# Mutating a nanobody against a PepSY domain-containing protein

The target was a PepSY domain-containing protein from Alphaproteobacteria.

Target sequence: MRKFALITLIALASPALAEDVSMDSKLGNTMEEVQASLAAMGYEVRKAEMEDGKIEVYFVRDGKMGEVYVSPETGAVTKLELKG

Starting nanobody, numbered sequentially along the chain: QVQLQESGGGLVQPGGSLRLSCAASGSDFSSYFMGWYRQDPGKGRELVALISPSGNALYAGSVKGRFTISRDNAKNTVYLEMSSLKPEDTAVYYCNALRVLRGNNVESFWGQGTQVTVSS

Here is the predicted structure of the unmutated complex.
Amino acid sequence: MRKFALITLIALASPALAEDVSMDSKLGNTMEEVQASLAAMGYEVRKAEMEDGKIEVYFVRDGKMGEVYVSPETGAVTKLELKG
Amino acid sequence: QVQLQESGGGLVQPGGSLRLSCAASGSDFSSYFMGWYRQDPGKGRELVALISPSGNALYAGSVKGRFTISRDNAKNTVYLEMSSLKPEDTAVYYCNALRVLRGNNVESFWGQGTQVTVSS
Repeated sequence: MRKFALITLIALASPALAEDVSMDSKLGNTMEEVQASLAAMGYEVRKAEMEDGKIEVYFVRDGKMGEVYVSPETGAVTKLELKG
Repeated sequence: QVQLQESGGGLVQPGGSLRLSCAASGSDFSSYFMGWYRQDPGKGRELVALISPSGNALYAGSVKGRFTISRDNAKNTVYLEMSSLKPEDTAVYYCNALRVLRGNNVESFWGQGTQVTVSS
């Protein structure tokens, strides 16, 4: 019986045309929406929390870590940091 | 657990239109984000469109303005309306159901895919 191993979205072997998150991204207005949008793009969400009124999400893709802040009012990325 | 069945693929001329459907069976359809992905031979699967439980949509840049995702929660069905089709839209299209769980885990289910071919 196969598990839902597709849950392991940690790395795409060959993301030739994958959408990259950027300062121009609009990811959603709730923590759930932002997490789902990042997961749909192939990012593994490591942590999500509200910080100073923003949705803050830590993520990994292809071994590279990052952090994004999203305004719950606009759904838009307000800060993006790539840490590795 | 959710099972997904795509339909509506086929052969179409450039500039043409197709409507893909994905029927979901199982429980709790209304709680899932529904997505369409596509895969070229020899390449990875890419996100085409995503629709939230409440109907908010997100599109890949390459299809924005040409494709529309929608859902009908009463029928447990998600659609992809494709217009102004180009040869580069040729791919197997997959339906996906996605839900975020506790602890930042993701539950994801896939359909079998439907072929879209845009002849040049």

Every structure and change in binding described here was computed, and none was measured.

## Tyrosine in place of Asn104

The binder's Asn104, in CDR3, lay against the target's strand residues Val45, Arg46 and Lys47 and hydrogen-bonded to the Arg46 backbone. With tyrosine there, the modelled interface improved, and this mutant became the incumbent, the design on which further mutations were made.

Tyr104 kept those neighbours, reached the target's Ala48 and moved its hydrogen bond to that residue's backbone. The ring probably helped by covering more of the strand. Elsewhere, the binder's Leu50 and Leu58 gained contacts with target Ser37 and Leu27, respectively.

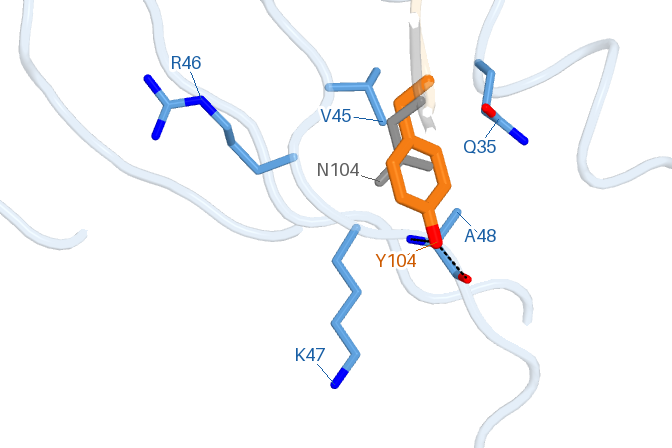
Tyrosine (orange) in place of Asn104 (gray), with target Gln35, Val45, Arg46, Lys47 and Ala48 in blue. These views use one predicted model apiece and draw its polar contacts as dashes; the text goes by what most predictions agree on, which may be fewer bonds.

## Phenylalanine in place of Ser108

Ser108, in CDR3, had no lasting contact with the target. The phenylalanine mutant scored level with the incumbent and was not kept.

The ring met target Leu12 and Ala39, and the binder's Val106 also reached Ala39. Extra contact alone did not bring a predicted gain.

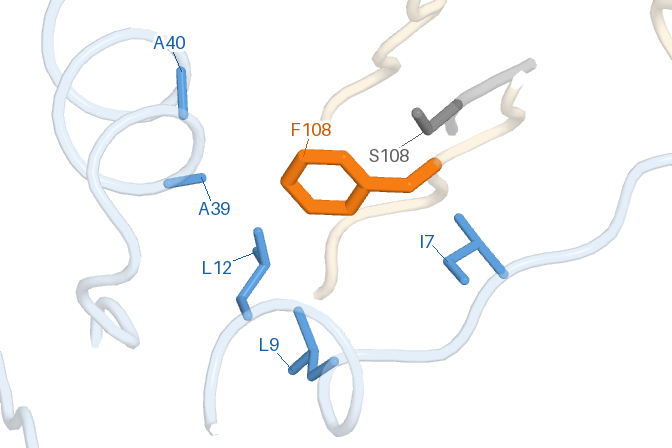
Phenylalanine in place of Ser108, with target Leu12, Ala39 and Ala40.

## Alanine in place of Leu98

Leu98 of CDR3 rested on Ala36, Ala39 and Ala40 of the target's helix. Shortening it to alanine made the design far less likely to bind, by the model.

No reliable binding arrangement emerged. A patch of alanines offers only methyl groups, so the binder probably needed a longer nonpolar side chain to close the gap.

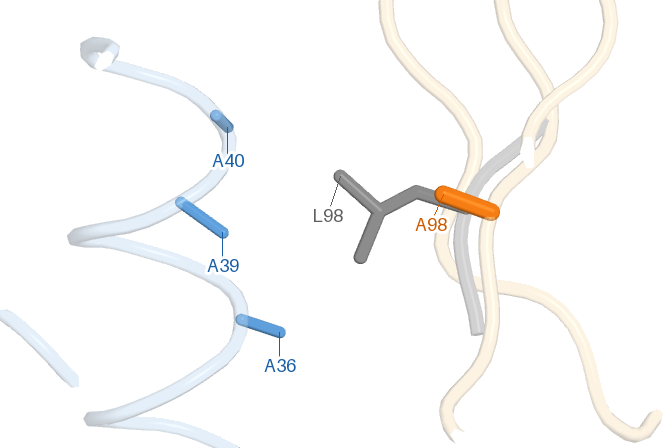
Alanine in place of Leu98, overlaid on the incumbent's pose, with target Ala36, Ala39 and Ala40.

## Arginine in place of Ser54

Ser54, in CDR2, only grazed the target's Glu33. Arginine left predicted binding about the same, so serine stayed.

The long side chain brushed target Thr30 and Glu33 without forming a salt bridge. Opposite charges may offer little at an interface's edge, where water can solvate both.

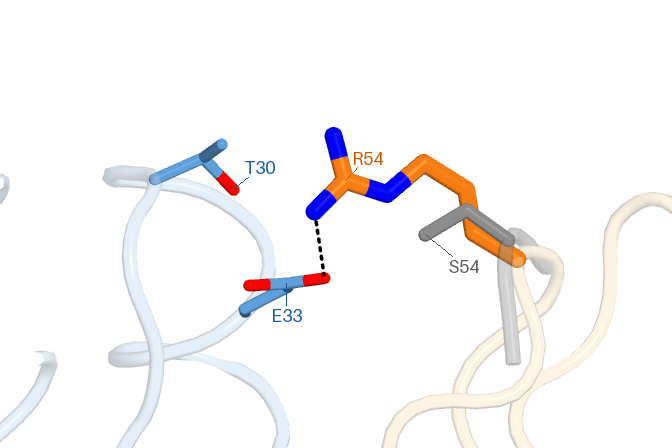
Arginine in place of Ser54, with target Thr30 and Glu33.

## Aspartate in place of Phe33

The binder's Phe33, in CDR1, covered Glu32, Glu33 and Ala36 on the target's helix. The aspartate mutant scored far below the incumbent.

The model could not place it with confidence. The mutation removed a broad packing surface and put a negative charge where two glutamates had been neighbours, and either change could have been responsible.

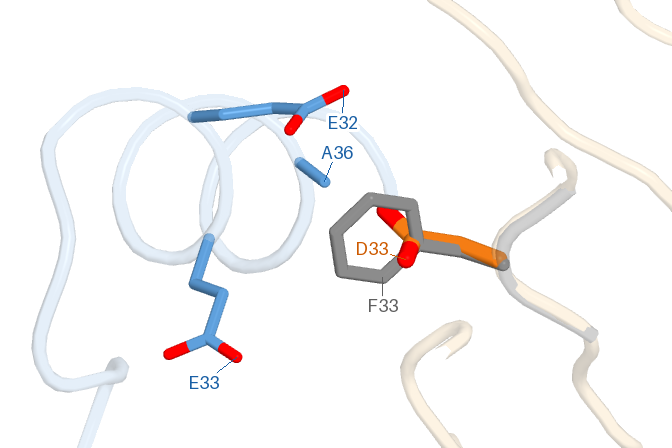
Aspartate in place of Phe33, overlaid on the incumbent's pose, with target Glu32, Glu33 and Ala36.

## Isoleucine in place of Asn56

Asn56 of CDR2 hydrogen-bonded to the target's Glu33. With isoleucine, the modelled interface deteriorated.

Ile56 only skimmed target Asn29 and Glu33, and the binder's Leu58 lost touch with target Leu27. A hydrocarbon side chain cannot donate a hydrogen bond, which likely explained the decline.

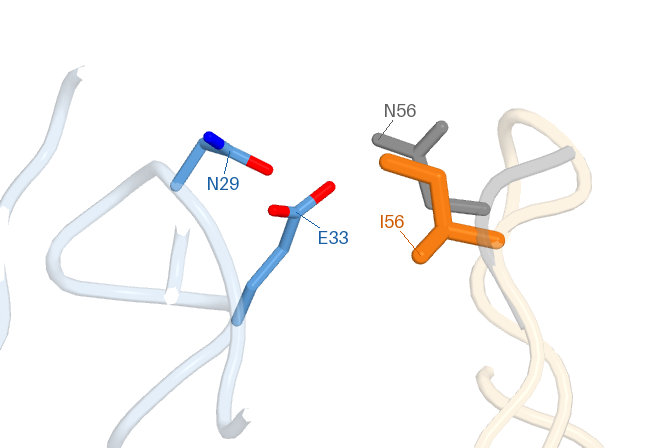
Isoleucine in place of Asn56, with target Asn29 and Glu33.

## Arginine in place of Leu98

This mutation put arginine where Leu98 met the target's Ala36, Ala39 and Ala40. In silico, the mutant underperformed by a wide margin.

As with alanine, no trustworthy pose was found. Length alone was evidently insufficient: burying a charge against methyl groups is costly, and the two mutants together suggested a need for nonpolar bulk.

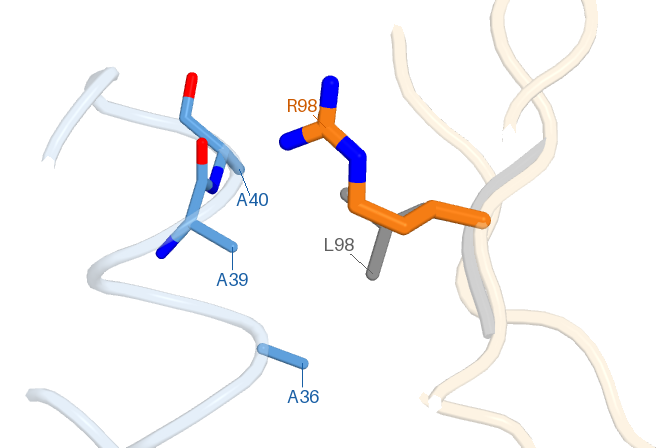
Arginine in place of Leu98, overlaid on the incumbent's pose, with target Ala36, Ala39 and Ala40.

## Histidine in place of Leu50 and phenylalanine in place of Ser108

Leu50, in CDR2, touched target Ser37 and Ala40, while Ser108 still had no regular partner. The double mutant outperformed the incumbent in silico, and both mutations were carried forward.

His50 lay against target Ala36 and Ala40, while Phe108 and Val106 both met target Ala39. The binder's Leu58 traded target Leu27 for Ser37. Fuller coverage of the helix was a plausible cause. Phe108 alone had made no difference, but His50 was never tried alone, so the gain could have come from histidine or from the combination.

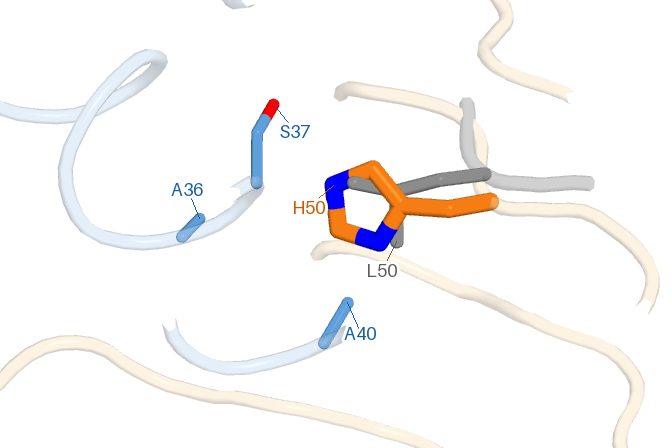
Histidine in place of Leu50, with target Ala36, Ser37 and Ala40.

## Tryptophan in place of Val106

In the new incumbent, Val106 of CDR3 touched the target's Ala39. The tryptophan mutant was less likely to bind, by the model.

Trp106 kept Ala39 and reached target Tyr43, Glu44 and Val45, while the nanobody shifted and its Glu46 met target Leu17. Accommodating the large ring may have cost more in overall fit than these contacts returned.

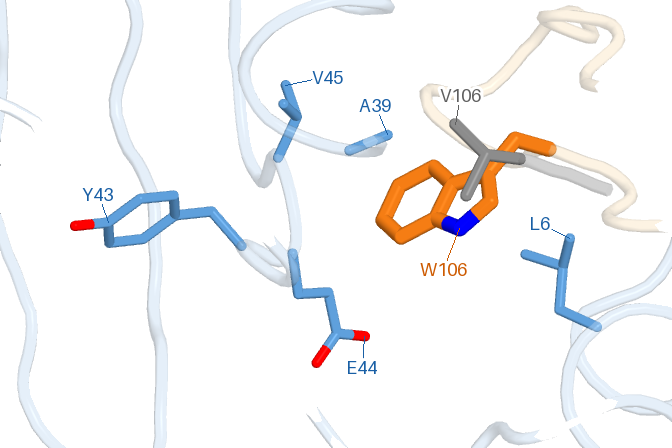
Tryptophan in place of Val106, with target Ala39, Tyr43, Glu44 and Val45.

## Aspartate in place of Ser52

Ser52, in CDR2, sat directly against the target's Glu33. The modelled interface deteriorated when it became aspartate.

Asp52 still pressed on Glu33, bringing two negative charges together, and repulsion was the likely penalty. The binder's framework residue Tyr37 also lost its packing against target Ala40.

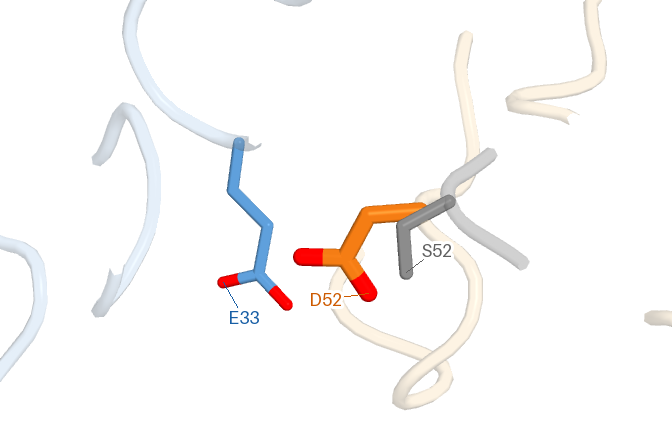
Aspartate in place of Ser52, with target Glu33.

## Leucine in place of Ser54

Ser54, with its glancing contact to target Glu33, was next changed to leucine. The mutant scored neither above nor below the incumbent and was set aside.

Leu54 scarcely reached Glu33 either, although the binder's Ser52 gained a hydrogen bond to it. There seemed to be little here for a nonpolar side chain to cover.

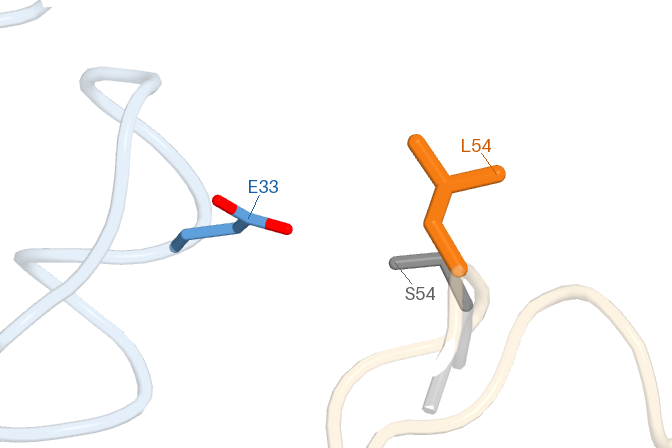
Leucine in place of Ser54, with target Glu33.

## Tyrosine in place of Leu58

Leu58 of CDR2 nestled against Ser37 and Met41 on the target's helix. With tyrosine, the design scored far below the incumbent.

Tyr58 kept Met41 but lost Ser37. A long, flat ring may have fitted poorly where branched leucine had sat, though this modest change in contacts did not explain the size of the drop.

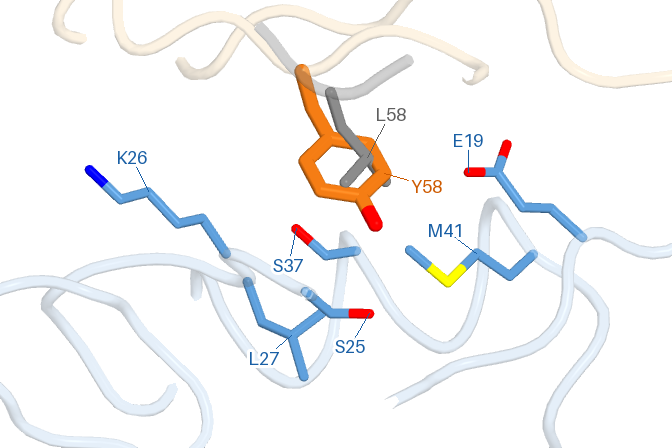
Tyrosine in place of Leu58, with target Lys26, Leu27, Ser37 and Met41.

## Glycine in place of Tyr104

Tyr104 spanned the target's strand from Val45 to Ala48 and hydrogen-bonded to the Ala48 backbone. The glycine mutant underperformed in silico.

Gly104 lost all of those contacts and merely brushed target Gln35. This supported the idea that the side chain held CDR3 against the strand, although glycine may also have loosened the loop.

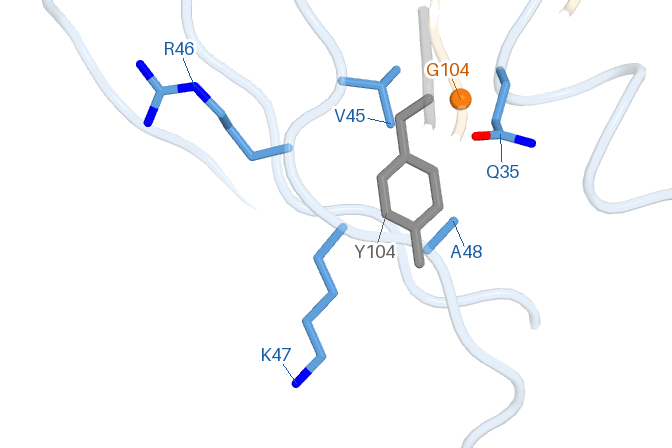
Glycine in place of Tyr104, with target Gln35 and Val45 through Ala48.

## Lysine in place of Tyr104

The same tyrosine, lying along target Val45 to Ala48, was then exchanged for lysine. By the model, binding became less likely.

Lys104 touched Val45 and Arg46 but lost Lys47, Ala48 and the hydrogen bond. The nanobody moved, and its Leu98 parted from target Ala39. A flexible chain was probably a poor substitute for the ring, especially one carrying positive charge toward a basic stretch of strand.

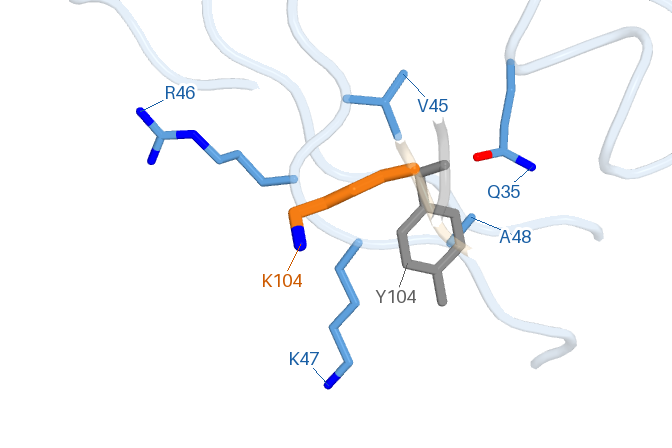
Lysine in place of Tyr104, with target Gln35 and Val45 through Ala48.

## Lysine in place of Val100

Val100, in CDR3, leaned on the target's Glu32 and Ala36. With lysine there, the modelled interface deteriorated sharply.

Lys100 kept Glu32 and hydrogen-bonded to target Gln35, but left Ala36. The pose changed, separating the binder's His50 from target Ala36 and its Leu98 from target Ala39. The new polar contact apparently could not make up for disturbed packing along the helix.

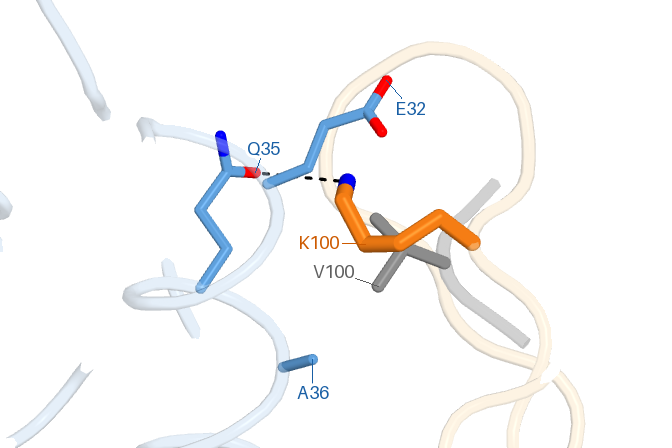
Lysine in place of Val100, with target Glu32, Gln35 and Ala36.

## Aspartate in place of Ser54

Ser54 still made only slight contact with target Glu33. The aspartate mutant performed on a par with the incumbent in silico and was not adopted.

Asp54 brought its negative charge near Glu33, and the pose shifted. The same pairing had been costly at position 52, but this more peripheral site perhaps left room to accommodate it.

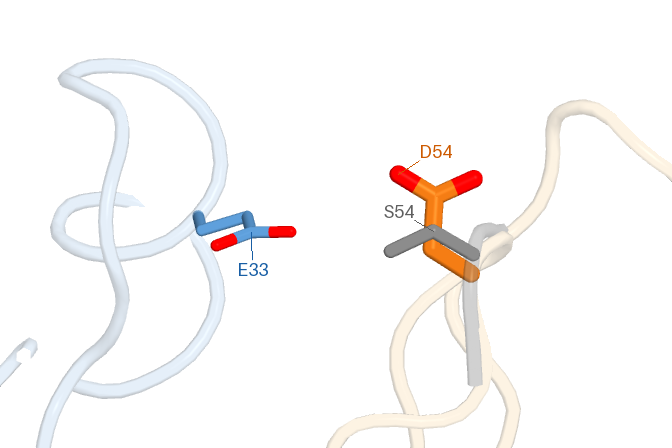
Aspartate in place of Ser54, with target Glu33.

## Asparagine in place of Leu58

Leu58, packed against target Ser37 and Met41, was changed to the similarly sized but polar asparagine. This mutant was far less likely to bind, by the model.

Asn58 left both partners and hydrogen-bonded to the backbone of target Lys26. As the binder shifted, its Tyr37 and His50 lost packing against target Ala40 and Ala36, respectively. Together with the tyrosine result, this suggested that both leucine's shape and its nonpolar character mattered.

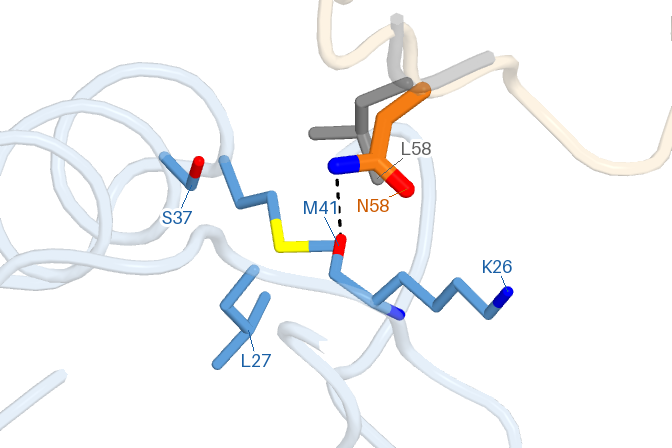
Asparagine in place of Leu58, with target Lys26, Leu27, Ser37 and Met41.

## Alanine in place of Ser52

Ser52 lay against target Glu33, and alanine removed only its hydroxyl group. The mutant scored above the incumbent and replaced it.

Ala52 touched the same glutamate, so the contacts did not explain the gain. Possibly a methyl group was cheaper to bury there than serine's hydroxyl or aspartate's charge.

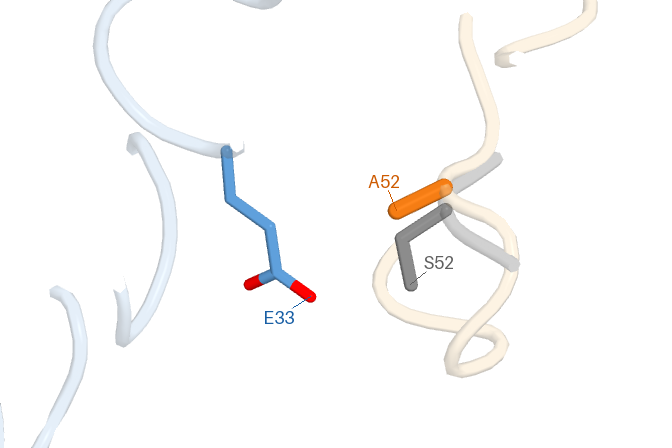
Alanine in place of Ser52, with target Glu33.

## Proline in place of Tyr59

Tyr59, in CDR2, had only a faint contact with the target's Glu19. The proline mutant underperformed in silico, so tyrosine remained.

Pro59 made no persistent contact, and the binder's His50 and Leu58 both lost target Ser37. Proline restricts the backbone and lacks an amide hydrogen, so it may have distorted the segment supporting those residues.

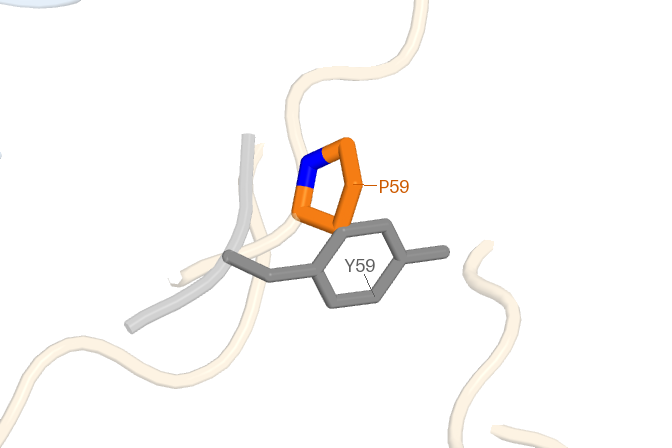
Proline in place of Tyr59, with no target residue near enough to draw.

## The final design

The best design carried histidine in place of Leu50, alanine in place of Ser52, tyrosine in place of Asn104 and phenylalanine in place of Ser108. It scored far above the starting nanobody, and its interface was predicted with confidence.

Final sequence: QVQLQESGGGLVQPGGSLRLSCAASGSDFSSYFMGWYRQDPGKGRELVAHIAPSGNALYAGSVKGRFTISRDNAKNTVYLEMSSLKPEDTAVYYCNALRVLRGYNVEFFWGQGTQVTVSS

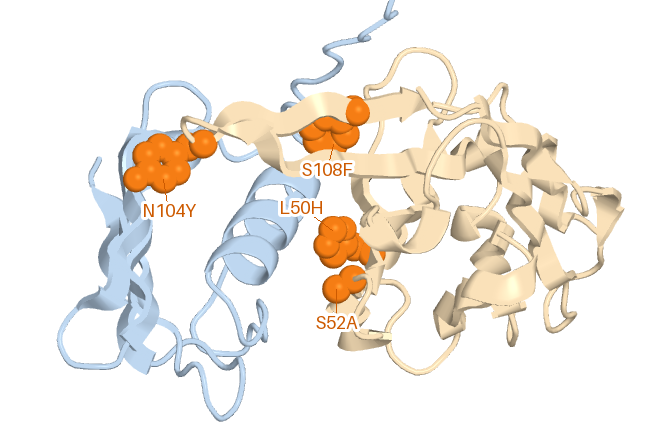
The final complex, with the target pale blue, the binder pale orange and the mutated side chains as orange spheres.

## What this target wants from a binder

The predictions favored close, uncharged packing on the target's helix around Ala36, Ala39, Ala40 and Met41. On the binder, that meant an aromatic ring at 33, leucines at 58 and 98, and compact valine at 100; every replacement tried at these positions caused a large predicted loss. His50 and Phe108 were favored as a pair, with Val106 and the framework's Tyr37 and Leu47 also covering the helix.

Along the target's strand from Val45 to Ala48, the model preferred tyrosine at binder position 104, combining broad contact with a backbone hydrogen bond. Near target Glu33, it preferred small, nonpolar alanine at 52 and hydrogen-bonding asparagine at 56, while position 54 tolerated everything tried.

The changes to avoid, by these predictions, were charges at packed positions, loss of bulk at 98 or 104, large rings at 58 or 106, and proline at 59. New contacts tended not to pay when they came with a shift in the nanobody's seat on the helix.